Scientist: The target is PhnH, a bacterial protein of the phosphonate C-P lyase system.

Target sequence: MRAGLEDPVRDSQRIFRGVLEAMSRPGRIVSVAEAGAGLGPIHAAARAVCLALVDLETPLWLDEAARTPEVVELLRFHCGCPIVGEPGRACFALVADPARMPDLDAFDAGTAEYPDRSATVIVQASGLAEGAGRRLTGPGIAEATWLAAEGLPPRFWDRVRGNRARFPRGIDLLLTSGPRLAALPRSTRVEG

Starting minibinder sequence: MSKLEKLEEKVKSLVKKNREIAEEFIEGFIDIIKNVKDPFLQDLLIGQVNDFADRKIEKVIEEV

In silico complex, binder last:
Amino acid sequence: MRAGLEDPVRDSQRIFRGVLEAMSRPGRIVSVAEAGAGLGPIHAAARAVCLALVDLETPLWLDEAARTPEVVELLRFHCGCPIVGEPGRACFALVADPARMPDLDAFDAGTAEYPDRSATVIVQASGLAEGAGRRLTGPGIAEATWLAAEGLPPRFWDRVRGNRARFPRGIDLLLTSGPRLAALPRSTRVEG
Amino acid sequence: MSKLEKLEEKVKSLVKKNREIAEEFIEGFIDIIKNVKDPFLQDLLIGQVNDFADRKIEKVIEEV
């Protein structure tokens, strides 16, 4: 059996603080896990977010690449979450292989009255860097910030623009690379 | 002090410690949210904190 969080009380709150910081300042990279703390196909940050935020009340969708015996065992034992077959039924989604990810409109975009009911979609990138890549603007960004994310499909950023076009509905993205993550809330604009 | 009384004291101490830890983190979450000026993003983050507190912090306190 794979171990969960070492100190569940402190660790889950520390991880959530990191997620909250990333959401409050989109495009800024935050570390939420130890390097090397991944499990099979999933990044240390993705594992940490799931262990901290996913439970029996939050259905989780896994792409094919993430749906390995060791990942499923970890999640069922430590999170106790329903693992659902359709992206539209999930509160959280884990995309281990972004080359084969669903369109973002396959996930639950919530409603204007209950924007916090939309899905949080974790997408595993092969690299993240501030100061390069796509220009981001919007809430939580003073003027502009730049985020490079490697290993994403060619149309990924067009899909992010499409997600923003549904504002105030939409999904929120967490891009991970190893122990680190950056957030793209539905309110974030991606410029050319 | 009886063994039962010692256990009751230990449980009360653990509950108090977990409450103090939770209060420290909630204050930190509120500090992050206060720095967000956009009302929509602020409300989204408040919702995330409320959901986390309801599901993760309250359950941790109850399990002690």

All structures and binding outcomes here are computed predictions, not measurements.

What happens with E24L and F40D in the binder?

Colleague: That mutant underperforms the starting design in silico. F40, on binder helix 3, lies against the target's P115, F167, P168 and R186, while aspartate keeps only F167. On helix 2, L24 gains a contact with target Q13. Putting a charge on a largely nonpolar patch is the likelier cost, though the edits are not separated.

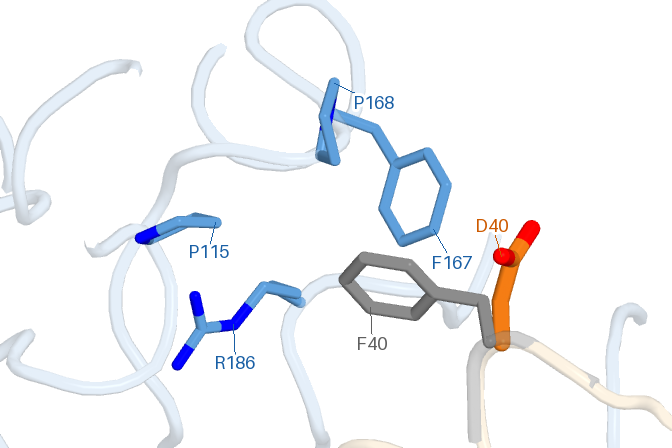
F40D beside target P115, F167, P168 and R186, with the old side chain gray, the new one orange and target residues blue. Only one of the repeated predictions is pictured each time, with dashes for its possible hydrogen bonds; a bond that most other predictions lack is treated as absent in the text.

Scientist: What about F25Y with L44K?

Colleague: It underperforms by a wide margin in silico. On binder helix 2, Y25 touches target V9 and Q13, where phenylalanine touches Q13 and R14. On helix 3, K44 keeps leucine's contact with target D116 and adds hydrogen bonds to S118, A119 and T120 and a salt bridge to D172. It also approaches the target's positive R186, so repulsion may offset those gains, or the tyrosine may be responsible.

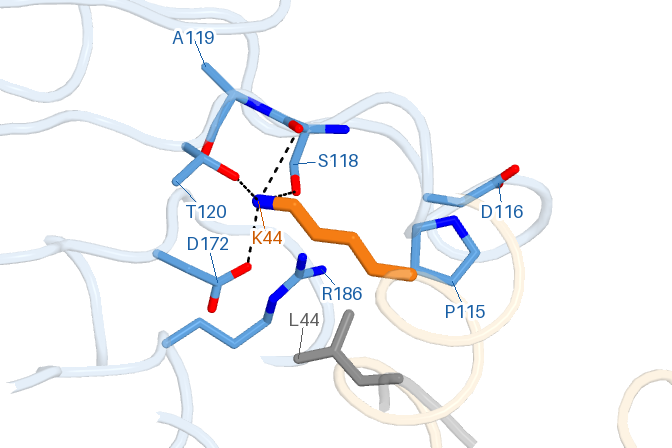
L44K with target D116, S118, A119, T120, D172 and R186.

Scientist: And F29I together with R55L?

Colleague: In silico, this falls far below the parent sequence. The binder's F29 spans Q13, F16, R17 and L20 on a target helix, and isoleucine reaches only L20. Binder R55, on helix 3, forms a salt bridge with target D55, hydrogen-bonds to the L53 backbone and touches E57 and T58. Leucine merely rests against D55, probably a poor match for that acidic loop.

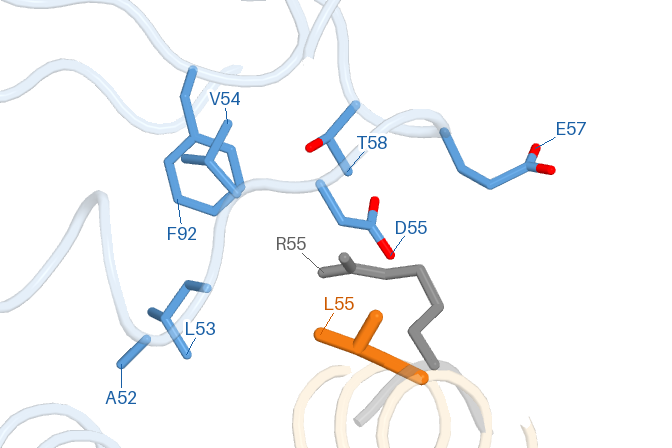
R55L with target L53, D55, E57 and T58.

Scientist: What does F25L do alone?

Colleague: It underperforms in silico. Phenylalanine lies against target Q13 and R14, whereas leucine finds no lasting contact, and binder I57 also loses Q13. Being hydrophobic is apparently not enough at position 25.

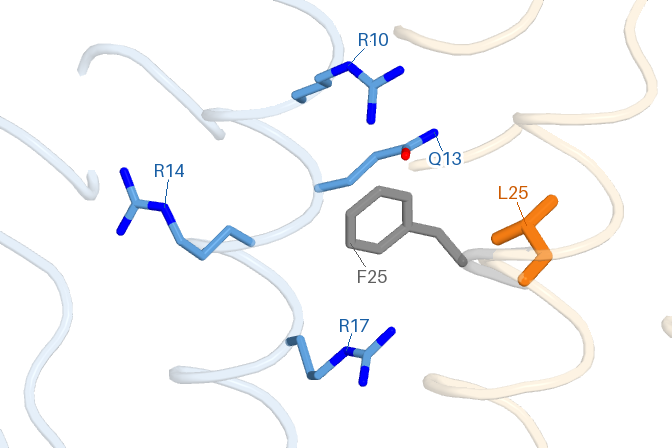
F25L near target R10, Q13, R14 and R17.

Scientist: How does E24Y fare?

Colleague: It comes out about level with the parent sequence in silico and is not kept. Glutamate only grazes target R17. Tyrosine settles against target Q13, but binder F25 loses both Q13 and R14, so the gain and loss may cancel.

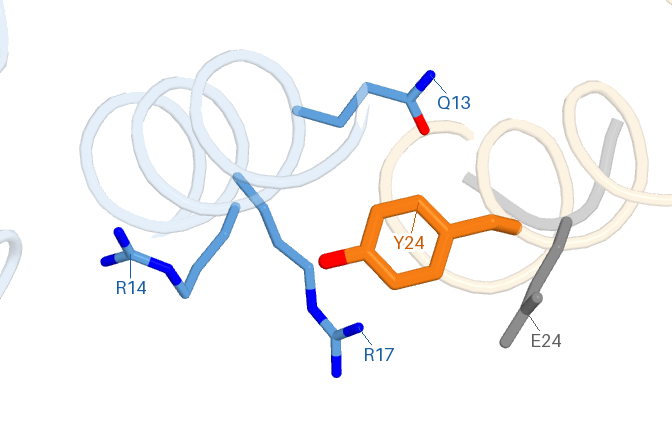
E24Y near target Q13, R14 and R17.

Scientist: What if binder F29 becomes aspartate, F29D?

Colleague: The computed result hardly changes, and the parent sequence stays. Aspartate still touches target F16 and L20, and replaces the ring's other contacts with a hydrogen bond to Q13 and a salt bridge to R17. Binder E24 also pairs with target R10. This surface mixes nonpolar and basic groups, so polar bonds seem able to compensate for the ring.

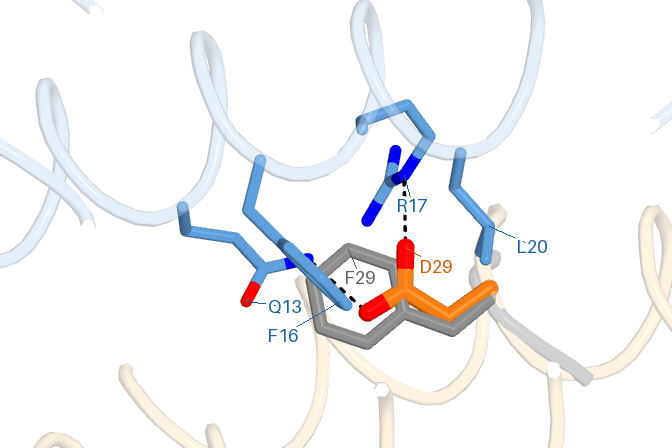
F29D with target Q13, F16, R17 and L20.

Scientist: How about F25H and R55I?

Colleague: That pair underperforms heavily in silico. H25 keeps target Q13 but loses R14. I55 touches target D55 without arginine's salt bridge, backbone hydrogen bond or reach to E57 and T58. This resembles the leucine replacement and suggests that the arginine matters, though both mutants carry a second edit.

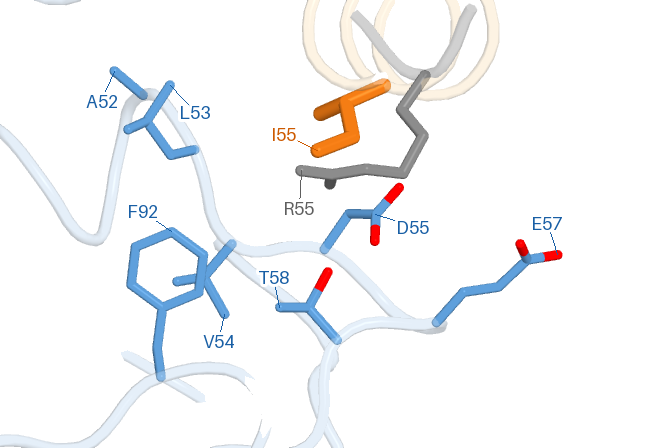
R55I with target L53, D55, E57 and T58.

Scientist: And F25L combined with F40I?

Colleague: The parent sequence far outperforms it in silico. L25 again has no stable partner, and I40 retains only target F167, giving up P115, P168 and R186. The drop is larger than for F25L alone, which suggests that this patch needs the breadth of a ring as well as nonpolar character.

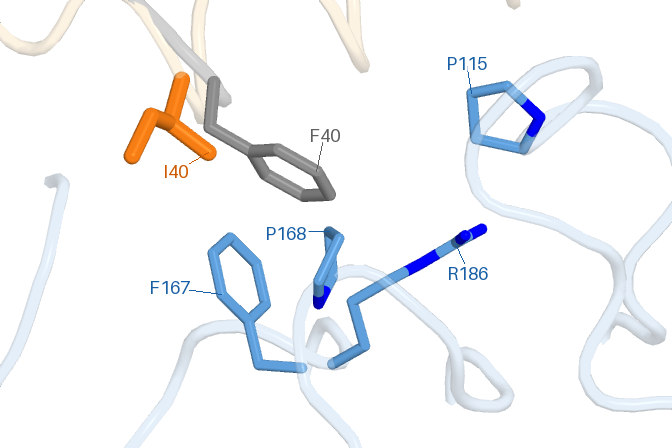
F40I with target P115, F167, P168 and R186.

Scientist: What about V36E and D38T, in the loop between binder helices 2 and 3?

Colleague: The mutant underperforms sharply in silico. Valine sits against target S24, whereas glutamate only skims S24, P139 and G140. Binder position 38 touches target P139 either way. A charge without a partner may be costly at 36, but losing the aspartate could also disturb the loop.

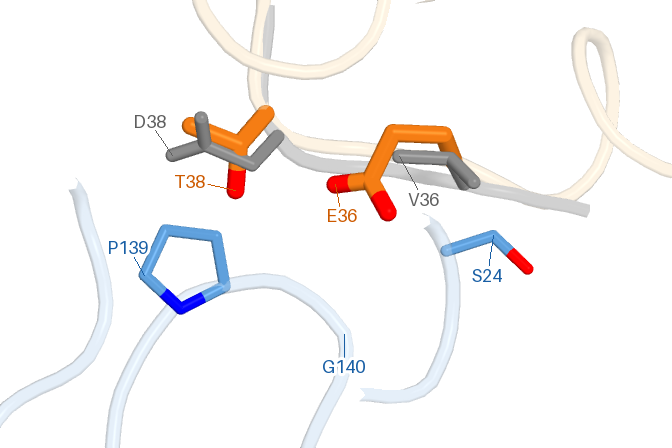
V36E and D38T near target S24, P139 and G140.

Scientist: What does F52L do on helix 3?

Colleague: It underperforms the parent sequence in silico. The ring covers target S12, Q13, F16 and L53, and leucine keeps just the last two. Nearby, binder Q48 loses target F16, and binder K56 loses target L53. The smaller side chain probably fills this site less well.

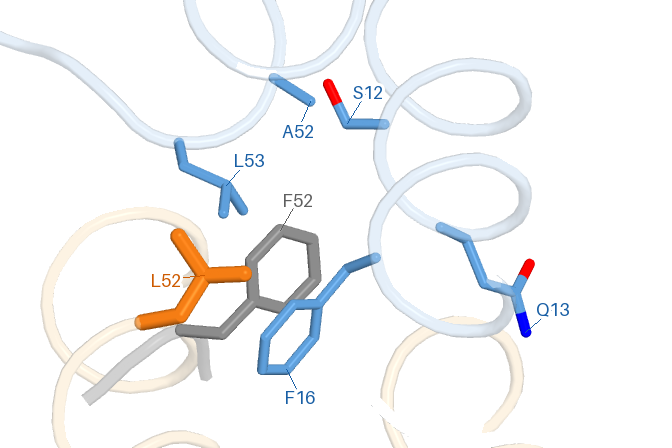
F52L with target S12, Q13, F16 and L53.

Scientist: And A22L with F29Y?

Colleague: They roughly match the parent sequence in silico, and neither is retained. Position 22, in the binder loop before helix 2, only brushes target Q13 with either side chain. Y29 preserves the ring's contacts with target F16, R17 and L20 and hydrogen-bonds to the Q13 backbone, so the hydroxyl appears to be tolerated.

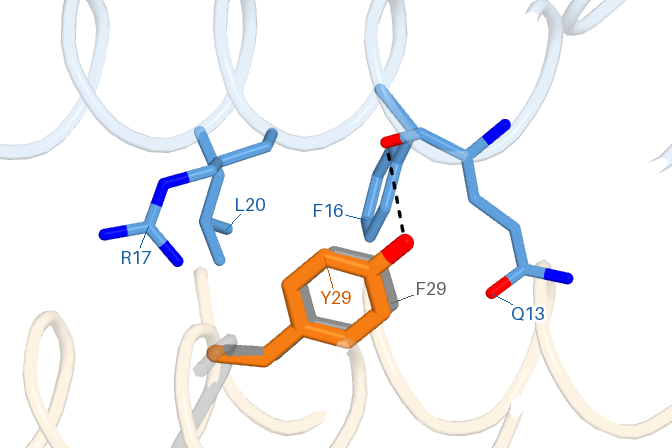
F29Y with target Q13, F16, R17 and L20.

Scientist: What comes of F25Y with D38V?

Colleague: It underperforms severely in silico. In the parent sequence, F25 contacts target Q13 and R14, and D38 contacts target P139. The mutant cannot be placed reliably on the target, so there are no new contacts to explain the drop.

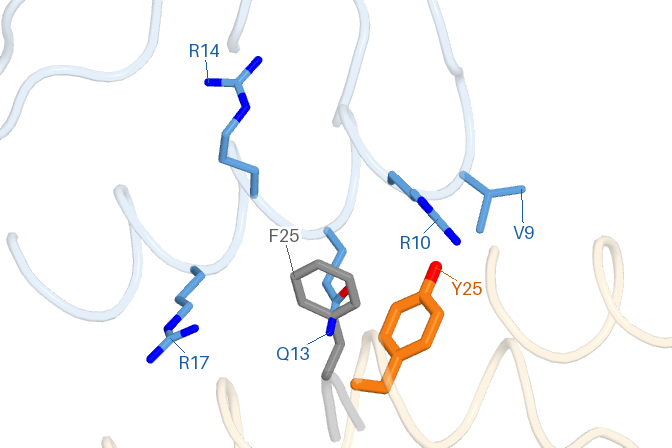
F25Y with target V9, R10, Q13, R14 and R17.

Scientist: How do I21L and F52Y fare?

Colleague: It is about a tie in silico, so the parent sequence stands. Binder loop residue 21 shifts from target R10 to Q13. Y52 stays against target Q13, F16 and L53 and hydrogen-bonds to S12 and the Q13 backbone. Taken with F52L, this suggests that the ring is what counts there.

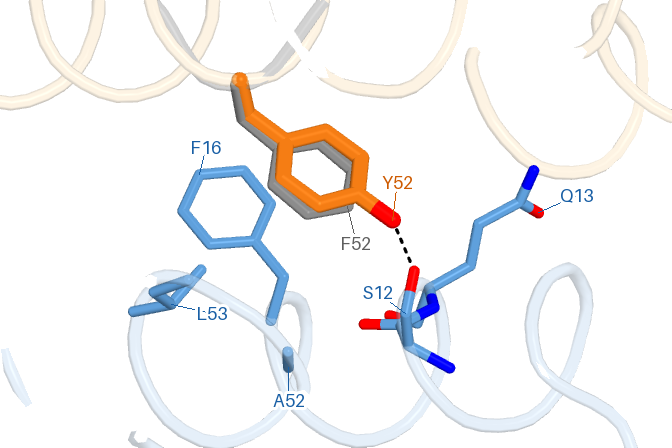
F52Y with target S12, Q13, F16 and L53.

Scientist: What about I21V with F25D?

Colleague: This mutant greatly outperforms the parent sequence in silico and takes its place. D25 keeps phenylalanine's contacts with target Q13 and R14 and adds a salt bridge to R17. Where I21 leans on target R10, V21 hydrogen-bonds to it through the backbone. The backbones of binder R19 and A22 gain hydrogen bonds to target R10 and Q13, respectively, and binder I26 now touches Q13.

An acid suits this arginine-rich helix in a way leucine cannot, and the smaller side chains may let the loop settle closer. Neither edit can be credited alone, and both carry forward.

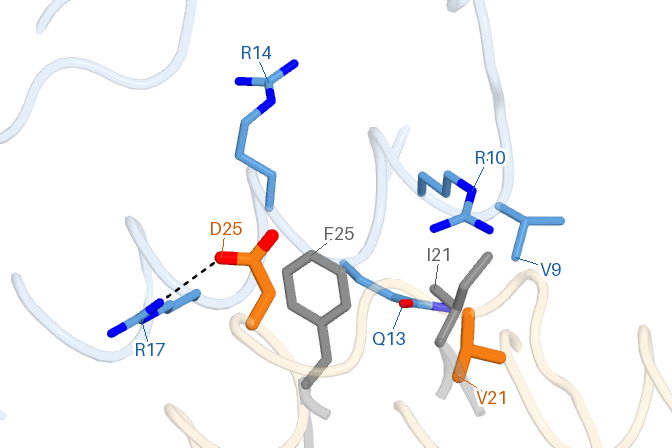
F25D and I21V with target R10, Q13, R14 and R17.

Scientist: On that parent sequence, what does A22S do?

Colleague: It outperforms in silico, so S22 joins the parent sequence. Serine keeps alanine's backbone hydrogen bond to target Q13 and loses its contact with R10, while binder E24 gains a salt bridge to target R17. The serine hydroxyl has no evident target partner, so the benefit may be indirect, through the shape of the loop.

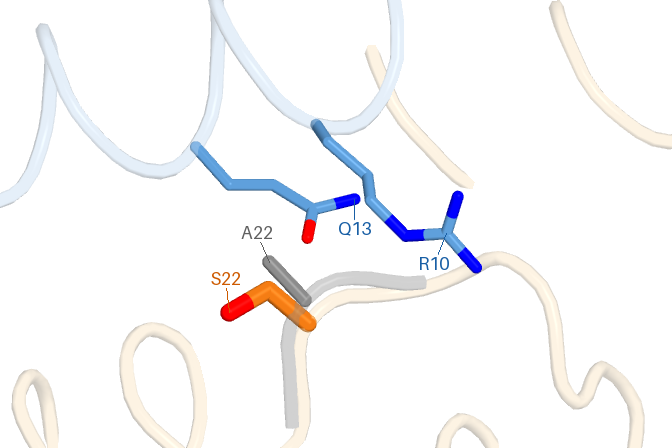
A22S with target R10 and Q13.

Scientist: And E27K, on helix 2?

Colleague: There is essentially no difference in silico, and the edit is left out. Neither glutamate nor lysine makes a lasting target contact there, which probably explains why this charge reversal is tolerated.

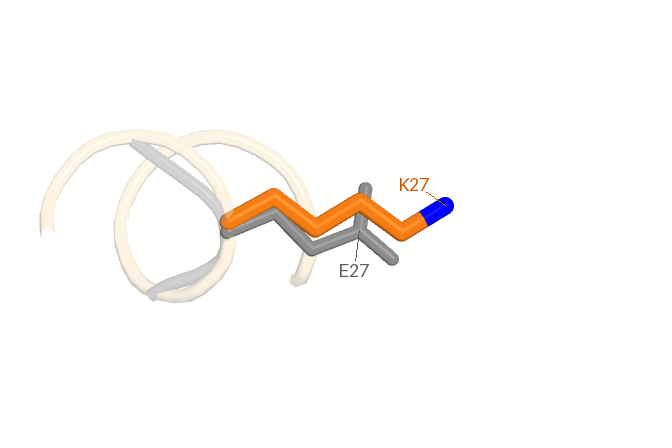
E27K, with no target residue close enough to be drawn.

Scientist: What about Q48M and A53L, on helix 3?

Colleague: The mutant performs on a par with the parent sequence in silico and is not adopted. Glutamine touches only target F16, while methionine also reaches L20 and M23. Binder position 53 has no consistent contact either way. The backbone of binder E20 loses its hydrogen bond to target R10, which may offset the added nonpolar contact.

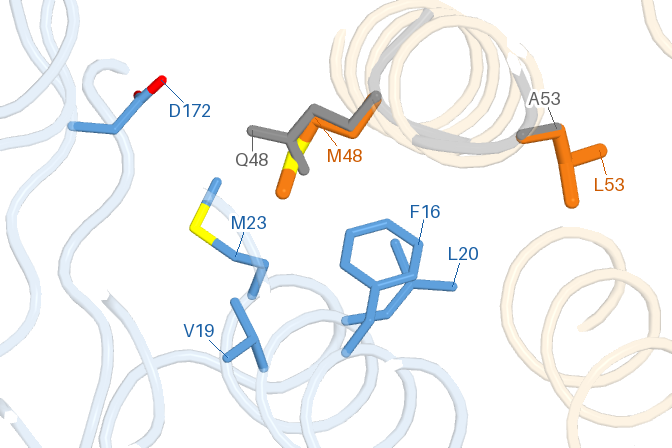
Q48M and A53L with target F16, V19, L20, M23 and D172.

Scientist: And E23K together with E27K?

Colleague: That combination strongly underperforms in silico. Neither glutamate steadily touches the target in the parent sequence, and the mutant has no dependable placement, so contacts do not explain it. Since E27K alone is neutral, the cause seems to be E23K or the pair together. Added positive charge might repel the target's arginines or destabilize the start of binder helix 2.

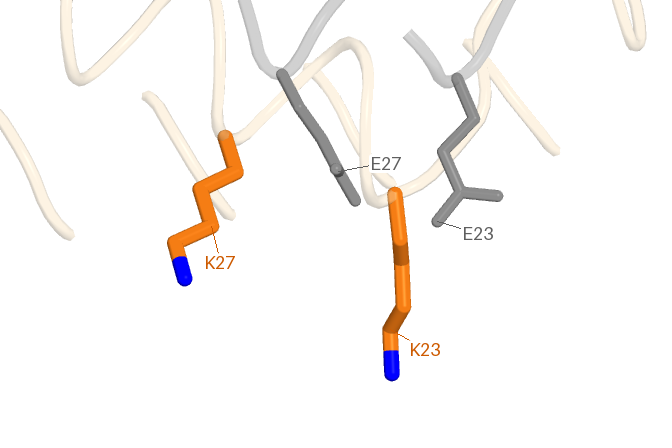
E23K and E27K laid onto the parent sequence's pose, with no target residue close enough to be drawn.

Scientist: Which design is best overall?

Colleague: The one carrying I21V, A22S and F25D. It far outperforms the starting design in silico, and its interface is predicted with confidence.

Final sequence: MSKLEKLEEKVKSLVKKNREVSEEDIEGFIDIIKNVKDPFLQDLLIGQVNDFADRKIEKVIEEV

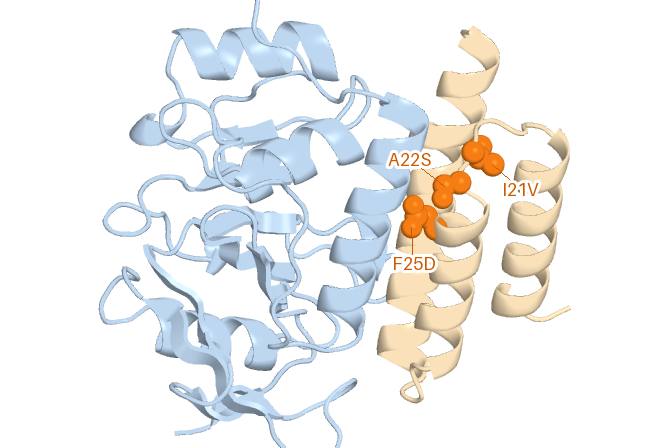
The whole final complex, with the target pale blue, the binder pale orange and the side chains changed by I21V, A22S and F25D as orange spheres.

Scientist: So what does this target want from a binder?

Colleague: Around the target's R10, Q13, R14 and R17, the predictions favor small residues and acids. Valine at binder position 21 and serine at 22 go with a loop that hydrogen-bonds through its backbone, while binder E24 and D25 pair with target R17.

In the middle, binder F29, I32, L45, V49 and F52 cover the nonpolar surface around target F16, L20 and M23. Position 52 appears to need an aromatic ring, whereas 29 also accepts tyrosine or aspartate. On the flanks, the predictions favor binder F40 against target P115, F167 and P168, V36 and D38 in the connecting loop, and the positive R55 and K59 opposite target D55 and E57. Those flank preferences rest on paired edits or, for K59, on contacts alone.

The predictions argue against leucine at binder position 25 or 52. With less certainty about the individual edits, they also disfavor tyrosine or histidine at 25, smaller residues at 40, glutamate at 36, lysine at 44, nonpolar residues at 55, and lysines at both 23 and 27. Extra contacts alone do not ensure better predicted binding, especially when others are lost in exchange.